The site on this target, a protein tyrosine phosphatase family protein from Gammaproteobacteria, posed a problem of mixed chemistry. Its helices exposed nonpolar side chains, but acidic residues lay at one edge and arginines at another, so a binder had to cover an oily surface while accommodating both charges. None of the binders described here was made or assayed, and all structures and binding effects were computed.

Target sequence: MDAENIHQVFDWLWTSGQLSEKDIARLKELGIEAVINLAPTTASNALSGEAEFVSRQGIDYIRIPVAWEQPELHRLMQFFRTLEAYQERNVWVHCAKNMRVSVFIYLYRRLCLLESE

Starting design, a minibinder of 73 residues: SDDDEEEAEAIRRADRYLRAFFELLEELEENRTGDVNPDSFHERMMSSSDEESRRLAEVLRAAIERARRRRRR

In the starting model, binder helix 1 placed L18, F21, F22 and L25 along the target's nonpolar surface, with R19 paired to target E69. Helix 2 ran from target H7 to Y106, and helix 3 covered target M77, F80 and L111.

Step 1 combined N37L and M46Q, and computed binding went down sharply. Binder N37, in the loop before helix 2, had touched target H7, while M46 in that helix had rested against target Y106 and S116. The variant could not be placed reliably, so the effects of a nonpolar loop residue and a more polar helix residue remained unresolved.

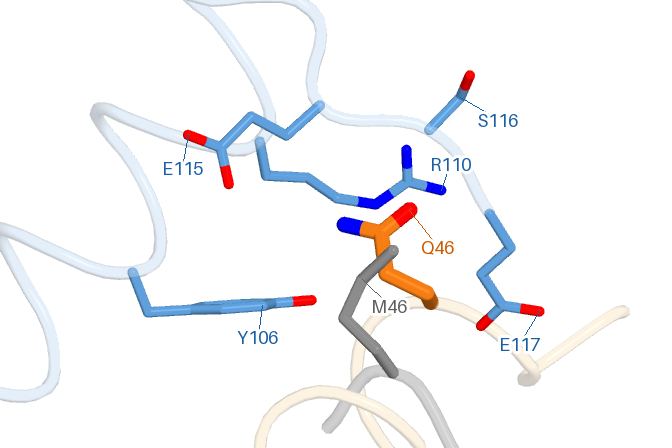
M46Q near target Y106, R110 and S116, with the variant laid onto the earlier pose, the old side chain gray, the new one orange and target residues blue. Only one of the repeated predictions is pictured each time, with dashes for its possible hydrogen bonds; the description keeps to bonds found in a majority of the models.

In step 2, D15N with V36I outperformed the starting design in silico. In binder helix 1, D15 had sat beside the similarly charged target E72; asparagine removed that charge while keeping the hydrogen bond to the target L73 backbone. In the loop, V36 had only grazed the target, whereas I36 met target M99 and made a backbone hydrogen bond to target N5. Either change could have helped, and both entered the working design.

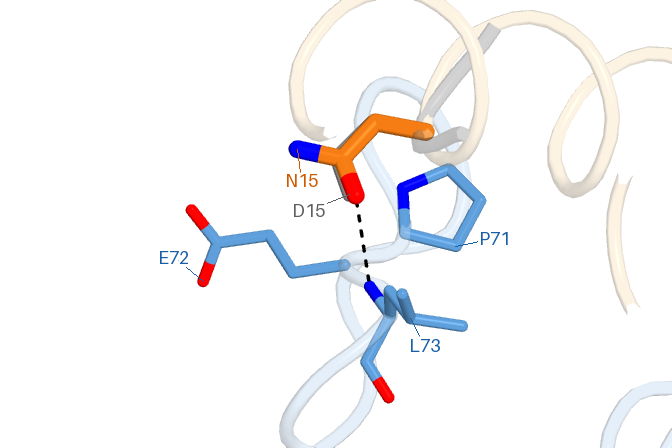
D15N beside target P71, E72 and L73.

Step 3 introduced A14L, R19T, N37T and M46F, with a strongly negative predicted effect. No dependable pose emerged. Threonine could not have reproduced the salt bridge from binder R19 to target E69, and leucine may have crowded target L73, which A14 already touched. The edits near target H7 and Y106 could also have contributed.

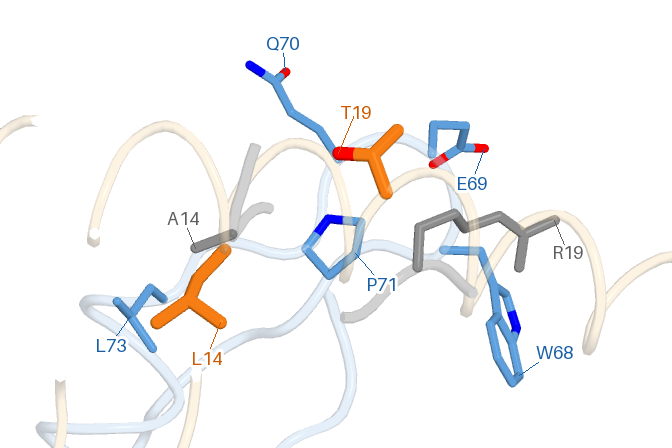
R19T and A14L with target W68, E69, P71 and L73.

R19A and L25K, in step 4, gave what was expected to be a much weaker binder. The placement was again uncertain. Alanine removed the charged partner of target E69, and lysine put a charge where binder L25 had met the nonpolar target M99 and V103. Both were plausible liabilities in helix 1.

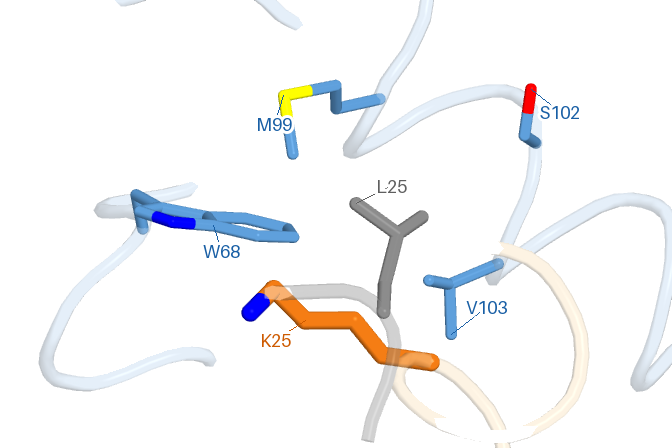
L25K with target W68, M99 and V103.

With L25F and A57L in step 5, computed binding went up. Binder F25 retained target M99 and V103 and reached target W68 as well. In helix 3, L57 extended the alanine's contact with target R110 to target L111. The larger side chains probably covered more nonpolar surface, and the working design took up both.

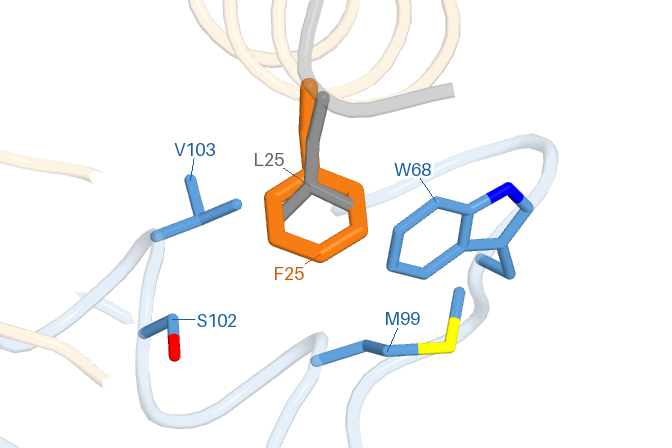
L25F among target W68, M99, S102 and V103.

The step 6 variant, carrying M46E, R54L, A63V and R68F, underperformed in silico. Binder E46 formed a salt bridge with target R110, L54 removed a like charge near it, and F68 met target M77 and R81, while V63 stayed peripheral. However, binder D50 lost its own bridge to R110, and binder S53 lost a hydrogen bond to target Y106. The new ion pair may simply have displaced an existing one.

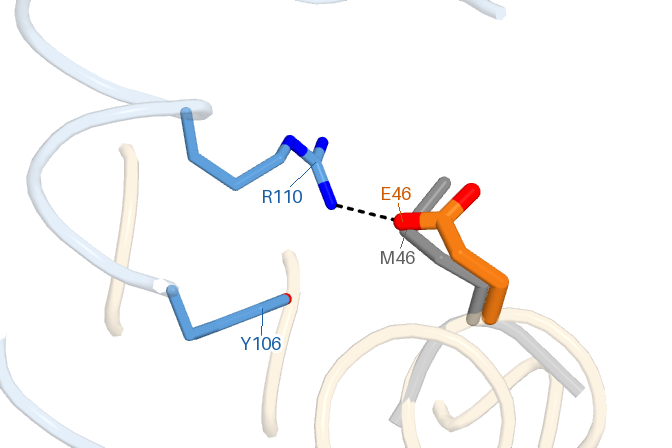
M46E next to target Y106 and R110.

Step 7 paired L18Y with M45W, and the predicted effect was large and negative. Binder Y18 reached beyond the leucine's contacts to target L73, F104 and L107, and W45 in helix 2 added a hydrogen bond to target Y106. Yet binder A14, N15 and R19 each lost an interaction, suggesting that the added bulk had nudged helix 1 out of place.

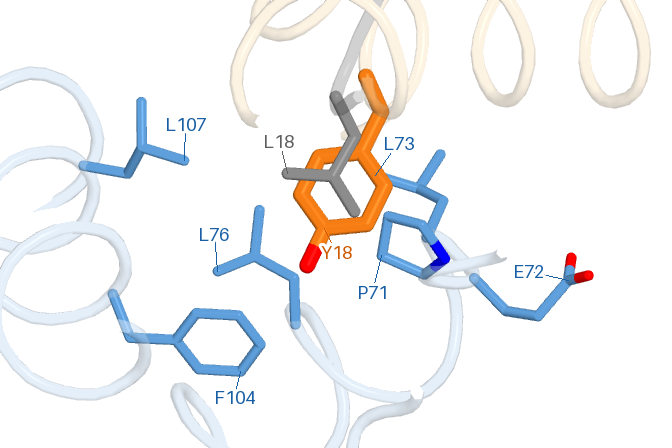
L18Y among target P71, L73, L76, F104 and L107.

For N15K and L60F in step 8, computed binding fell steeply. Binder K15 made no salt bridge with target E72 and gave up the hydrogen bond to the target L73 backbone. In helix 3, F60 traded target L107 for L76. The bridges from binder R19 and D50 also disappeared, so the disturbance seemed to extend beyond the edited positions.

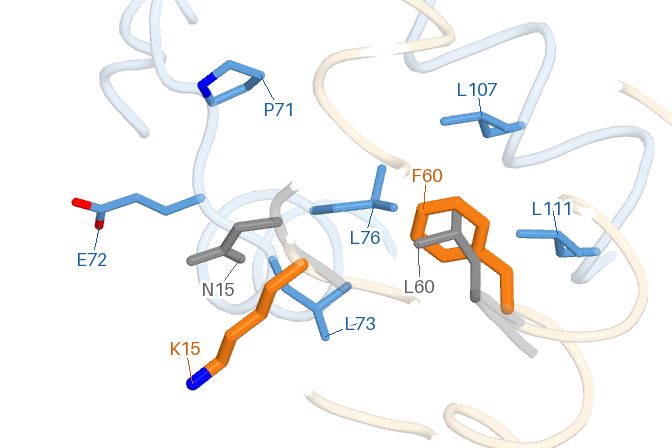
L60F and N15K with target E72, L73, L76, L107 and L111.

Step 9 brought together N37T, P38A, R61Y and R68L and underperformed by a wide margin in silico. Binder P38, at the start of helix 2, had nestled among target H7, V9, T15, S102 and I105; alanine kept only S102, and T37 lost H7. In helix 3, Y61 forfeited the salt bridge to target E115, while L68 met target M77. Loss of the proline's snug fit was a likely contributor.

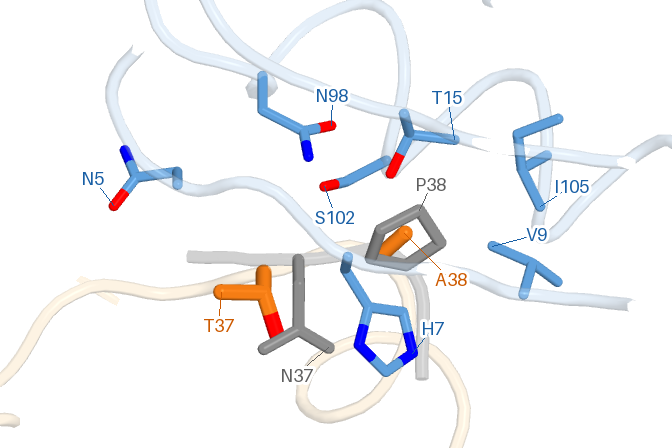
P38A and N37T with target H7, V9, T15, S102 and I105.

N37D and S49V, in step 10, left computed binding essentially unchanged. Binder D37 kept the asparagine's contact with target H7 and its backbone hydrogen bond to target S102, as might be expected of a similar shape. Loop position 49 had no lasting contact in either form. Neither edit was retained.

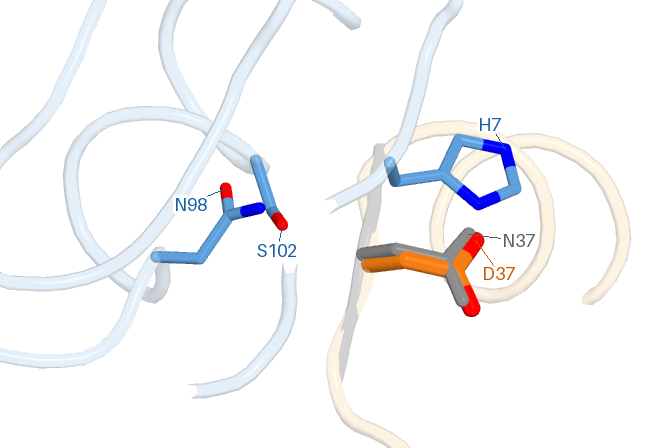
N37D with target H7, N98 and S102.

After P38K and H42I in step 11, the variant was expected to be a far weaker binder. Binder K38 left the proline's niche and only brushed target H7. In the same helix, H42 had lain against target Y106, R109 and R110, whereas I42 scarcely reached the target. A long, charged side chain probably fitted poorly where the compact proline ring had been.

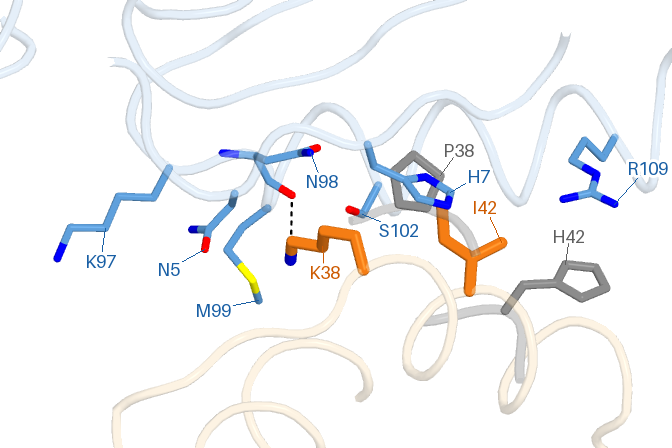
P38K and H42I near target H7, N98, S102 and R109, with the old binder laid onto the new pose.

Step 12 made the edits D39Y and H42W, and computed binding dropped markedly. Binder Y39 lost the aspartate's salt bridge to target R109 and occupied the surface around target V9 and T15 previously held by binder P38. W42 moved toward target S102 and V103, and binder F25 lost V103. Helix 2 appeared to have slipped along the target, so the new hydrogen bonds from both aromatics came with a changed fit.

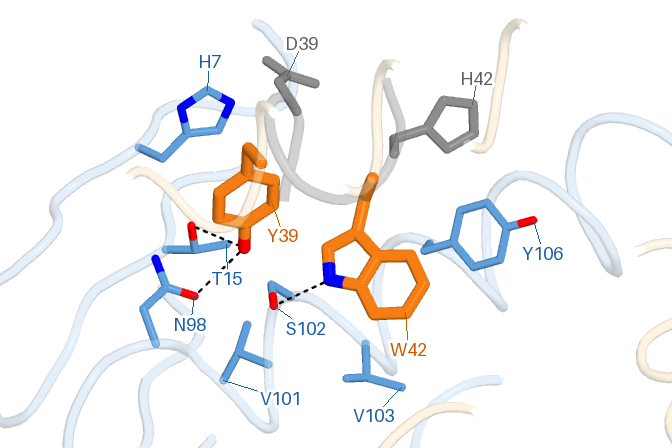
D39Y and H42W with target H7, T15, N98, S102 and Y106.

In step 13, Y17A, L18I, D39N and A67V together had a positive predicted effect. Binder I18 exchanged target E72 for the nonpolar L73 while keeping P71 and L76. N39 gave up the bridge to target R109 and hydrogen-bonded to the target Q8 backbone, and binder D35 now engaged target H7. V67 kept the contact with target M77, and position 17 remained off the interface. No single edit could be credited, and all were carried into the working design.

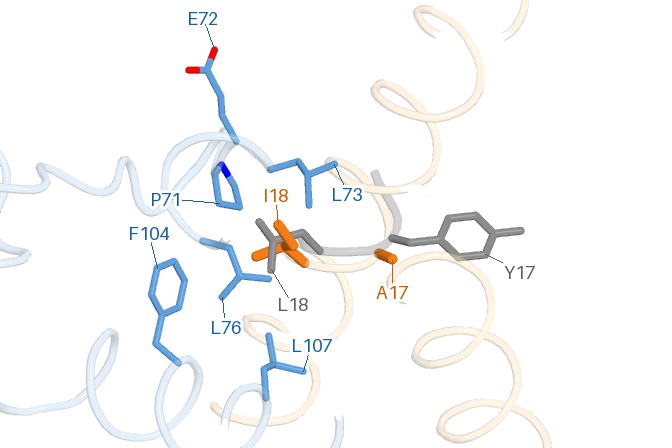
L18I and Y17A with target P71, E72, L73 and L76.

F25S with M45W, in step 14, underperformed in silico. Binder S25 kept target M99 but lost S102 and V103, and W45 reached only target Y106, as methionine had. Binder R19 and E26 also lost their hydrogen bonds to target W68. The small polar serine may have left this patch underfilled, although the tryptophan could have shared the blame.

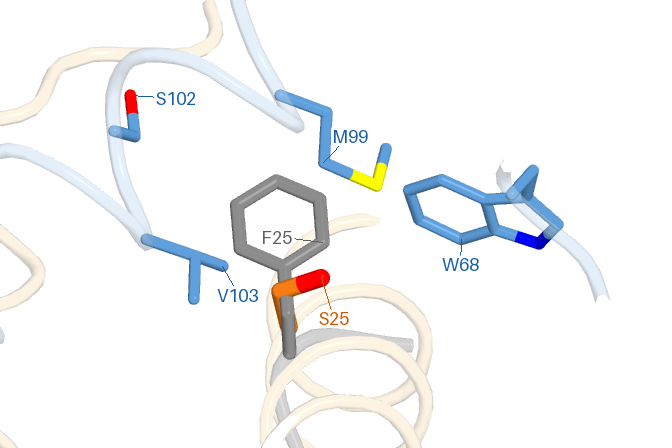
F25S with target W68, M99, S102 and V103.

Step 15 combined F25L and P38G, and computed binding went down. Binder L25 still met target M99 and V103 but no longer S102. G38 made a backbone hydrogen bond to target S102, without the ring that had touched target H7, V9, T15 and N98. Binder D35 also let go of H7. Glycine's flexibility may have loosened the start of helix 2.

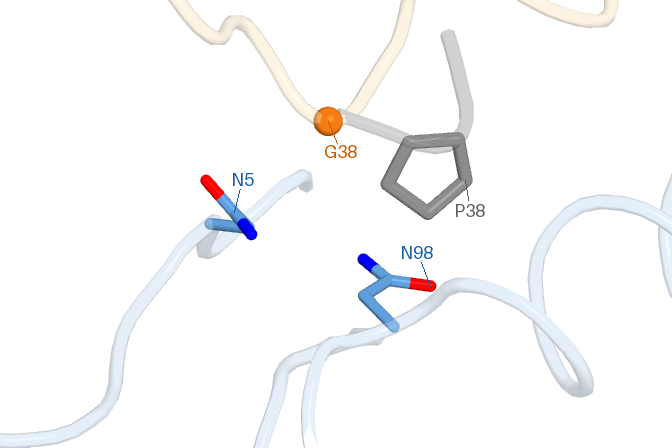
P38G near target N5 and N98, with the old binder laid onto the new pose.

For N37D and R68E in step 16, the predicted effect was neutral. Binder D37 stayed against target H7 but lost its hydrogen bond to it, while E68 in helix 3 gained a salt bridge to target R81 and closer contact with target M77. These changes may have offset each other or mattered little, and the working design was kept.

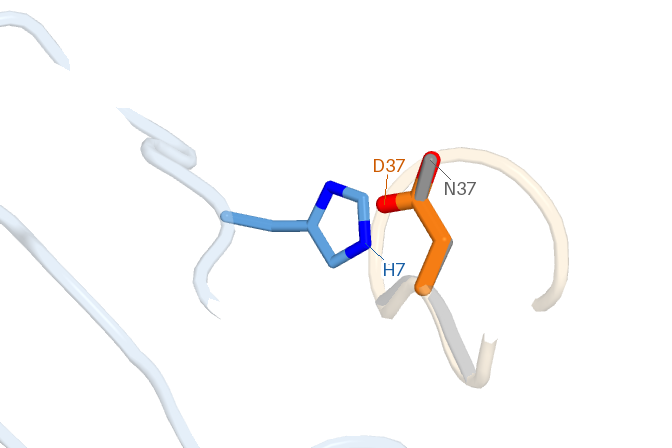
N37D beside target H7.

The best design overall was that of step 13, carrying D15N, Y17A, L18I, L25F, V36I, D39N, A57L and A67V. Its interface was modelled with confidence, and it was expected to be a much stronger binder than the starting design.

Final sequence: SDDDEEEAEAIRRANRAIRAFFELFEELEENRTGDINPNSFHERMMSSSDEESRRLLEVLRAAIERVRRRRRR

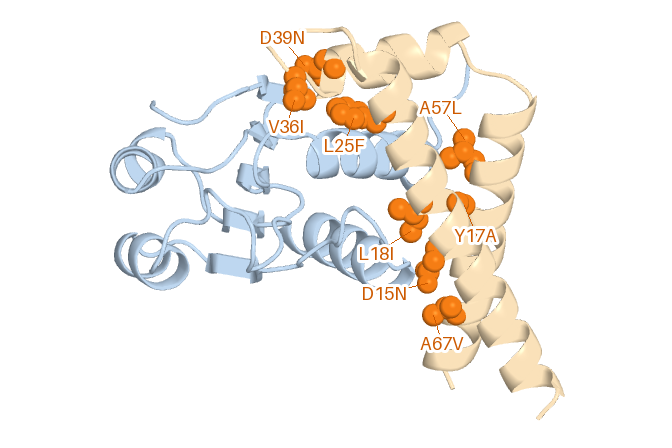
The whole final complex, with the target pale blue, the binder pale orange and side chains that differ from the start shown as orange spheres.

Because edits always came in groups, preferences at single positions remained inferences. The predictions favored a nonpolar core on binder helix 1: a medium aliphatic residue at 18 against target P71 and L76, and phenylalanine at 25 over target M99 and V103, alongside the unedited F21 and F22. At the acidic edge they favored neutral N15 beside target E72 and R19 paired with target E69. Binder I36 against target M99, P38 against target V9 and T15, and H42 by target Y106 and R109 held the other end, with small polar residues at 37 and 39. Helix 3 supplied aliphatic L57, L60, I64 and V67 to the target surface from L111 to M77.

The predictions disfavored variants that replaced binder R19, P38, H42 or M46, put a charged or small polar residue at 25, or introduced large aromatics at 18, 39, 45 or 60. New salt bridges at the rim came with no net computed gain. The favored designs instead filled nonpolar surface with moderate changes and removed the like charge beside target E72.